# Binding beside a tryptophan in a DUF5071 domain

A tryptophan marks this site on a DUF5071 domain-containing protein from Planctomycetia. It sits on a helix with a tyrosine and an isoleucine, flanked by polar and acidic residues. The binder is an 83-residue helical miniprotein. All structures and effects described here come from computation, and none has been confirmed by experiment.

Target sequence: MTIDDDLIIRSKFDCEKVDRLIQRGYPAVAAHIPNMFQWLQDMNWPVAKKLAPFLLSIGEPICPEIRRVFDGDDPIWKYWVIVVLLTQLPPELVQPFRPDLERLATSPTPAEQAELLDEAAADLLDQLDSAPN

Starting binder: MSALDEFTDFLVRYLEEHRLRVPGPDTRVQSREAIRELLKESEPMMVEVIRKAKSPEERERLKKKFSRQTLAKDPGLIAPPEQ

Each candidate alters the binder and is compared with the reference, the best design so far.

## The fourth helix along the tryptophan face

In the starting model, the binder's fourth helix runs past the target's W80, while the start of its third helix meets target N44.

The first candidate, F66W, is predicted to be very harmful. In the reference, binder F66 rests against the target's Y79 and W80, and with tryptophan there, no reliable binding arrangement emerges. The larger ring probably does not fit the space these aromatic residues leave.

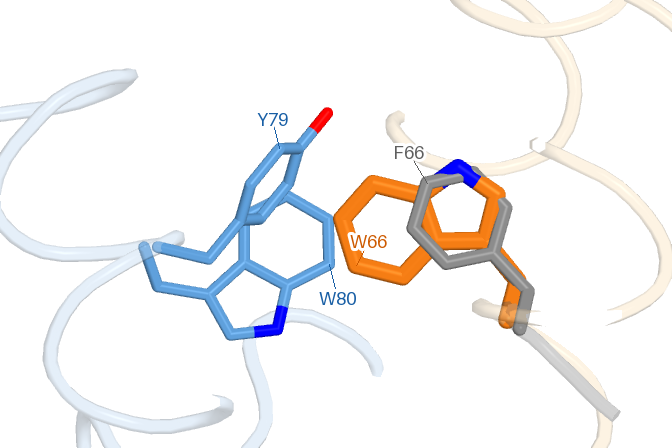
F66W overlaid on the reference pose near target Y79 and W80, with the old side chain gray, the new one orange and target residues blue. Dashes in these pictures mark polar contacts in a single prediction; a bond that most other predictions lack is treated as absent in the text.

R61K/A72R is predicted to be harmless but brings no gain. Binder K61, like the arginine before it, lies against target L116 and forms a salt bridge with E119, while position 72 remains at the fringe of target I76. The binder shifts, and some contacts made by its Q69 and K73 lapse. Lysine appears able to stand in at 61, since it too offers a long hydrocarbon stem and a positive tip.

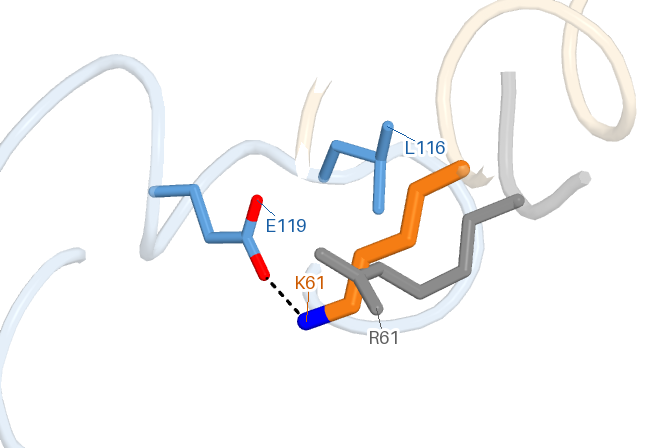
R61K beside target L116 and E119.

For K65R/K73R, the prediction is strongly harmful. In the reference, binder K65 lies across target Y79 and L116 and pairs with E115, while K73 hydrogen-bonds to target Q41, touches D42 and I76, and pairs with the target's D74. Both charges are preserved, yet the complex is no longer modelled with confidence. Arginine's broader head may be a poor fit at either position.

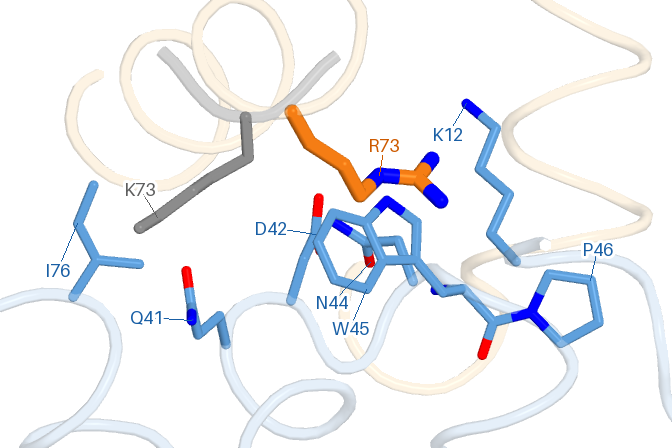
K73R overlaid on the reference pose, with target residues including Q41, D42 and I76.

R61I/L62A is also expected to do great harm. Binder R61 and L62 both cover target L116 in the reference, and the candidate finds no dependable placement. Isoleucine cannot form the salt bridge to target E119, and alanine offers much less nonpolar surface than leucine. Either loss could be responsible.

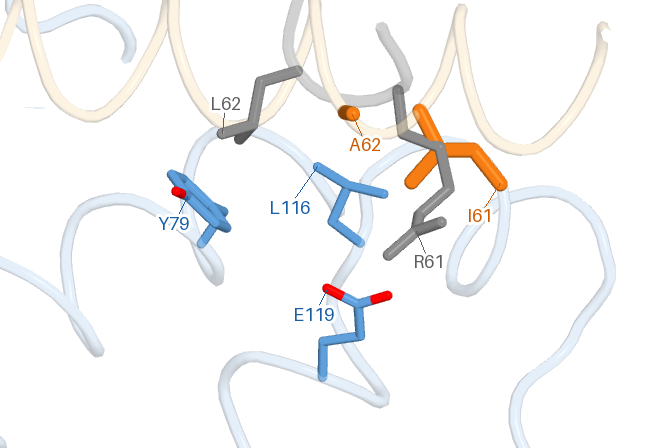
R61I/L62A near target Y79, L116 and E119.

With Q69S/K73Y, the predicted effect is severely harmful. Binder Q69 hydrogen-bonds to target D42 and W80 and leans on I76, a span that serine is probably too short to cover. Tyrosine at 73 also removes a positive charge from an acidic neighborhood. The binder's position becomes uncertain, and the two changes cannot be judged apart.

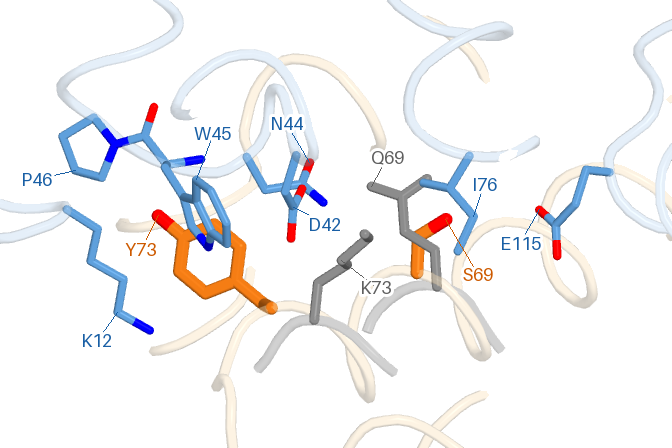
Q69S/K73Y overlaid on the reference pose, with target residues including D42, I76 and E115.

K65S is predicted to be very helpful and becomes the new reference. Serine gives up the lysine's packing and salt bridge, making just a hydrogen bond to target E115. The binder settles differently: its E43 leaves target K49 to pack against and hydrogen-bond with N44, despite coming near the like-charged D42, and its Q69 lets go of D42. The contacts alone do not explain so large a gain, though removing the lysine may allow a better overall fit.

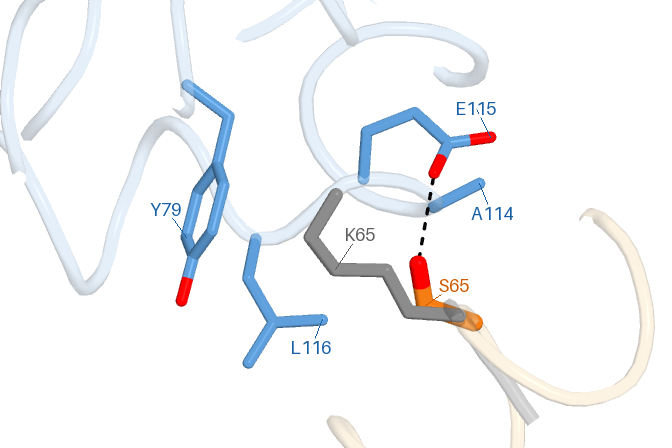
K65S among target Y79, A114, E115 and L116.

## The asparagine loop and the central contacts

The next candidate, E43H, is predicted to be neutral and is not kept. Histidine, in the loop before the binder's third helix, only grazes target N44. It loses the glutamate's hydrogen bond but also its unfavorable approach to target D42, and these effects may cancel.

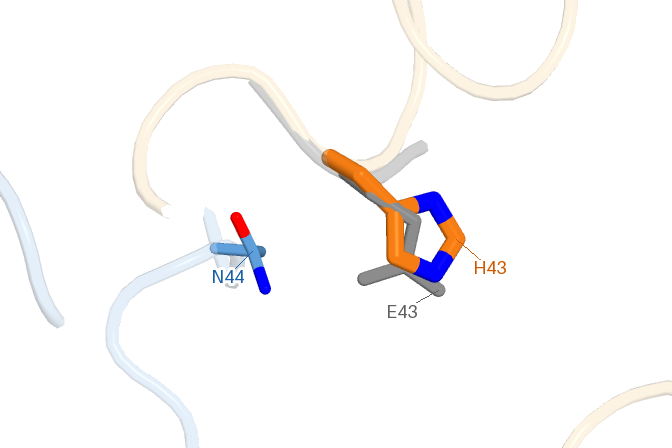
E43H beside target N44.

Q69D comes out as very harmful in the prediction. In the current reference, binder Q69 touches target I76 and hydrogen-bonds to E115. Aspartate is shorter, cannot donate that bond and would bring a negative charge toward the glutamate, which plausibly explains why no convincing complex forms.

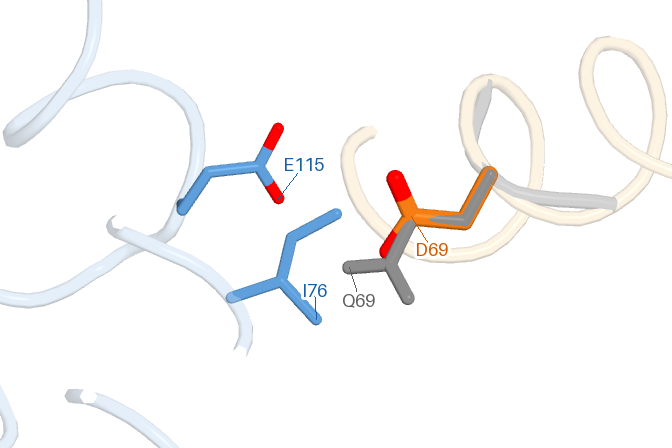
Q69D overlaid on the reference pose near target I76 and E115.

P44L/F66I is predicted to be highly harmful. Binder P44 only brushes target N44, whereas F66 lies against Y79 and W80. The candidate has no well-defined pose. Exchanging a flat ring for a branched chain is a likely cause, although replacing the proline could also disturb the start of the third helix.

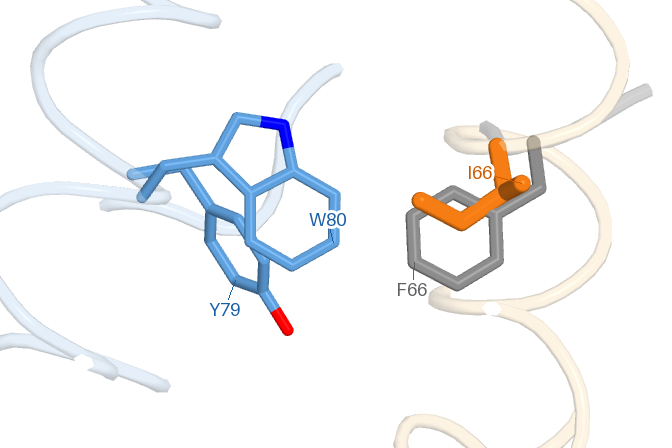
F66I overlaid on the reference pose near target Y79 and W80.

Great harm is likewise predicted for E43A/L62V, whose placement on the target is unreliable. Alanine cannot make the binder glutamate's hydrogen bond to target N44, and valine has less reach toward target L116 than leucine. Since histidine is tolerated at 43, suspicion leans toward position 62, where valine also suits a helix less well, but neither change is tested alone.

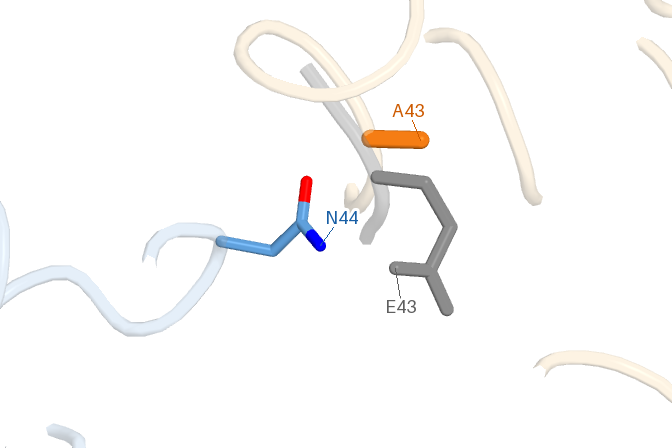
E43A overlaid on the reference pose beside target N44.

M46S is predicted to be helpful, and it is carried forward. In the reference, binder M46 engages target N44 only through a backbone hydrogen bond. Serine keeps that bond and adds another through its hydroxyl. A short polar side chain near the start of the third helix seems well matched to the asparagine's amide.

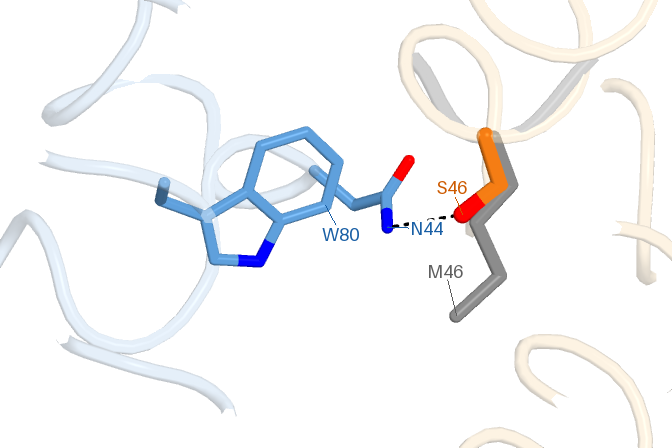
M46S near target N44 and W80.

## The acidic rim and the binder's tail

E58R is predicted to be very harmful. Binder E58, early in the fourth helix, sits near the like-charged target E119 and D123, and arginine forms salt bridges with both. Elsewhere, binder E43 loses its hold on target N44, and the backbone of binder S42 and E43 returns to target K49. The local contacts do not explain the result, but a gain at this end may come at the expense of the other.

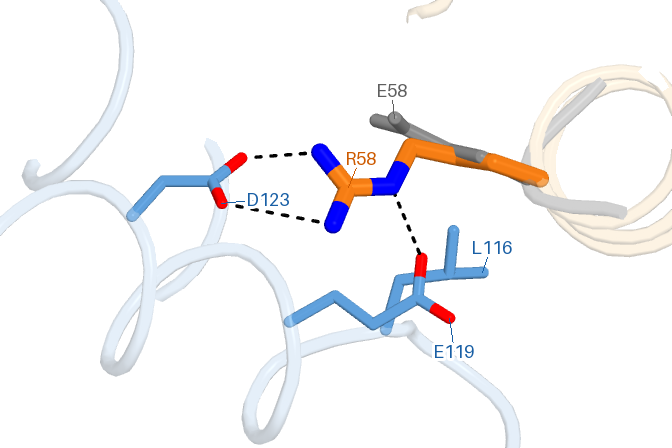
E58R near target L116, E119 and D123.

A79L/P80A is expected to be harmless, with no real benefit, so the reference stands. Both positions lie in the binder's tail and make no lasting contact with the target before or after, which probably accounts for the indifference.

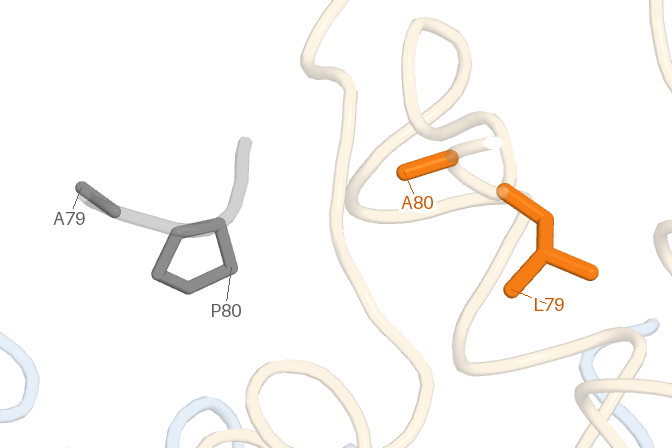
A79L/P80A, with the old binder overlaid on the new pose and no target residue close enough to draw.

## The surface around the target's leucine

The prediction for R61Y/S65R is very harmful, with no settled binding mode. In the reference, binder R61 covers target L116, hydrogen-bonds to the backbone of Q113 and pairs with D118 and E119. Tyrosine cannot supply those salt bridges. Arginine at 65 meanwhile puts a long positive side chain back where replacing lysine helped, so both changes are suspect.

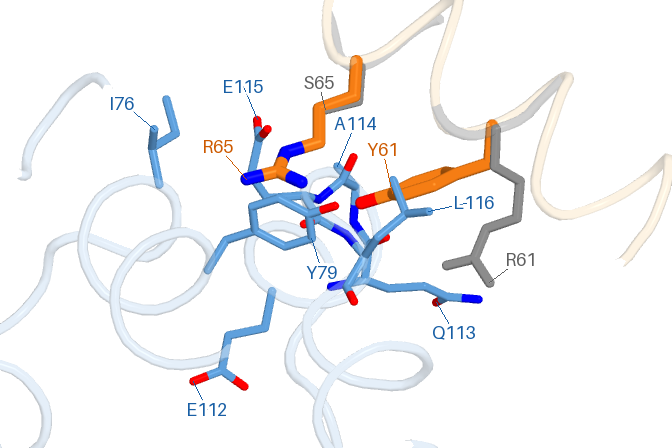
R61Y/S65R overlaid on the reference pose, with target residues including Q113, E115 and L116.

E43N/S65I is predicted to be strongly harmful too. Asparagine shortens the binder side chain that reaches target N44, and isoleucine removes the hydroxyl that bonds to target E115. No trustworthy pose results. Isoleucine's branching close to the backbone may crowd the interface, though the change at 43 could contribute.

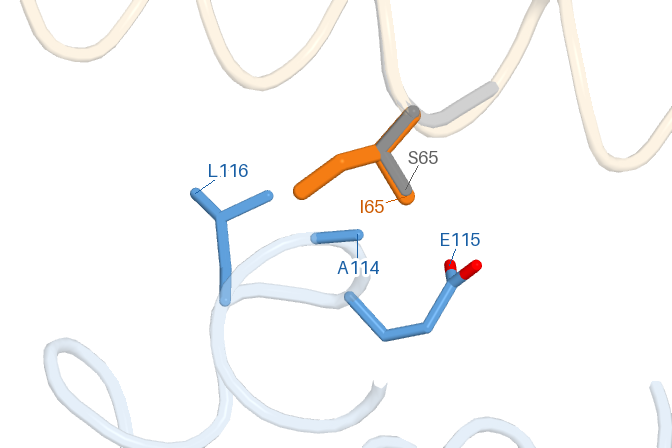
S65I overlaid on the reference pose near target A114, E115 and L116.

S65M/D74Y is predicted to be helpful and takes over as the reference. Methionine trades the serine's hydrogen bond for packing against target Y79, E115 and L116, while binder R61 loses its links to target Q113 and D118. Binder position 74 makes no persistent contact as either residue. Methionine, which covers the same surface as the original lysine without its charge, is the likelier source of the gain, but the pair is only tested together.

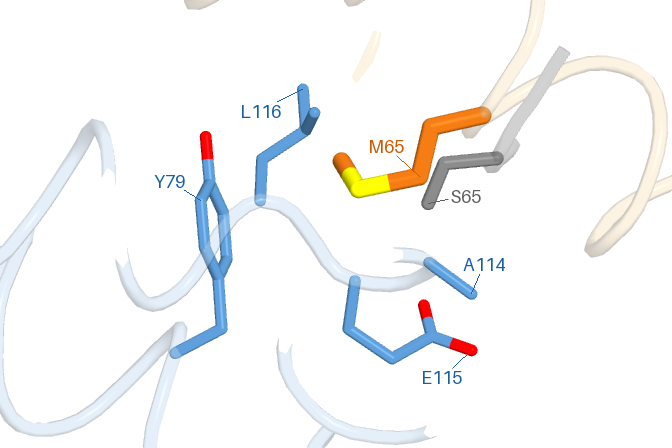
S65M among target Y79, A114, E115 and L116.

L62E is predicted to do severe harm. Binder L62 rests on target L116, and with glutamate in its place the binder cannot be placed reliably. A carboxylate is a poor partner for leucine, and the acidic residues nearby probably repel it as well.

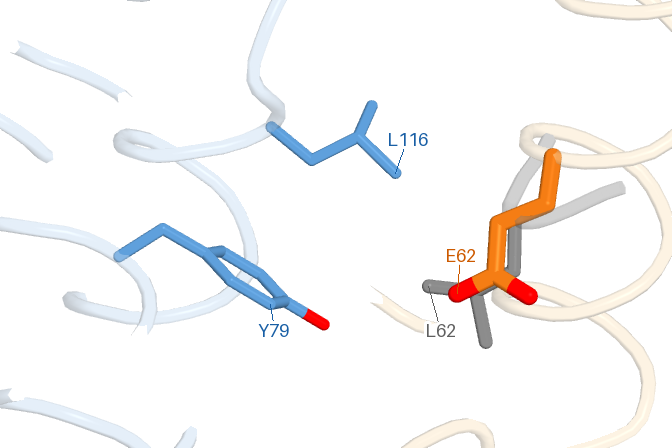
L62E overlaid on the reference pose near target Y79 and L116.

## The interface as a whole

The best design carries M46S/K65M/D74Y relative to the start. It is predicted to bind far better, with a confidently modelled interface.

Final binder: MSALDEFTDFLVRYLEEHRLRVPGPDTRVQSREAIRELLKESEPMSVEVIRKAKSPEERERLKKMFSRQTLAKYPGLIAPPEQ

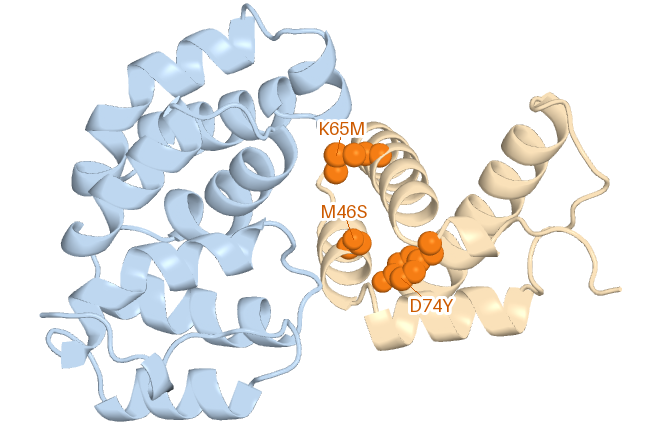
The final complex, with the target pale blue, the binder pale orange and side chains that differ from the start as orange spheres.

The predictions favor a nonpolar center, with binder F66, M45 and V49 against target W80, L62 on target L116, and M65 spanning target Y79 and L116. At 65, the uncharged, unbranched serine and methionine appear in designs that outperform the one with lysine.

Around that center, they favor a long positive side chain at binder 61 for target E119, glutamine at 69 for target I76 and E115, and serine at 46 for target N44. Binder R68 and K73 add salt bridges to target E115 and D42.

The predictions argue against tryptophan at binder 66, acidic residues at 62 or 69, and arginine at 58, despite its apparent charge match. Shrinking 62 or placing arginine or isoleucine at 65 also looks risky, although that evidence comes only from paired changes.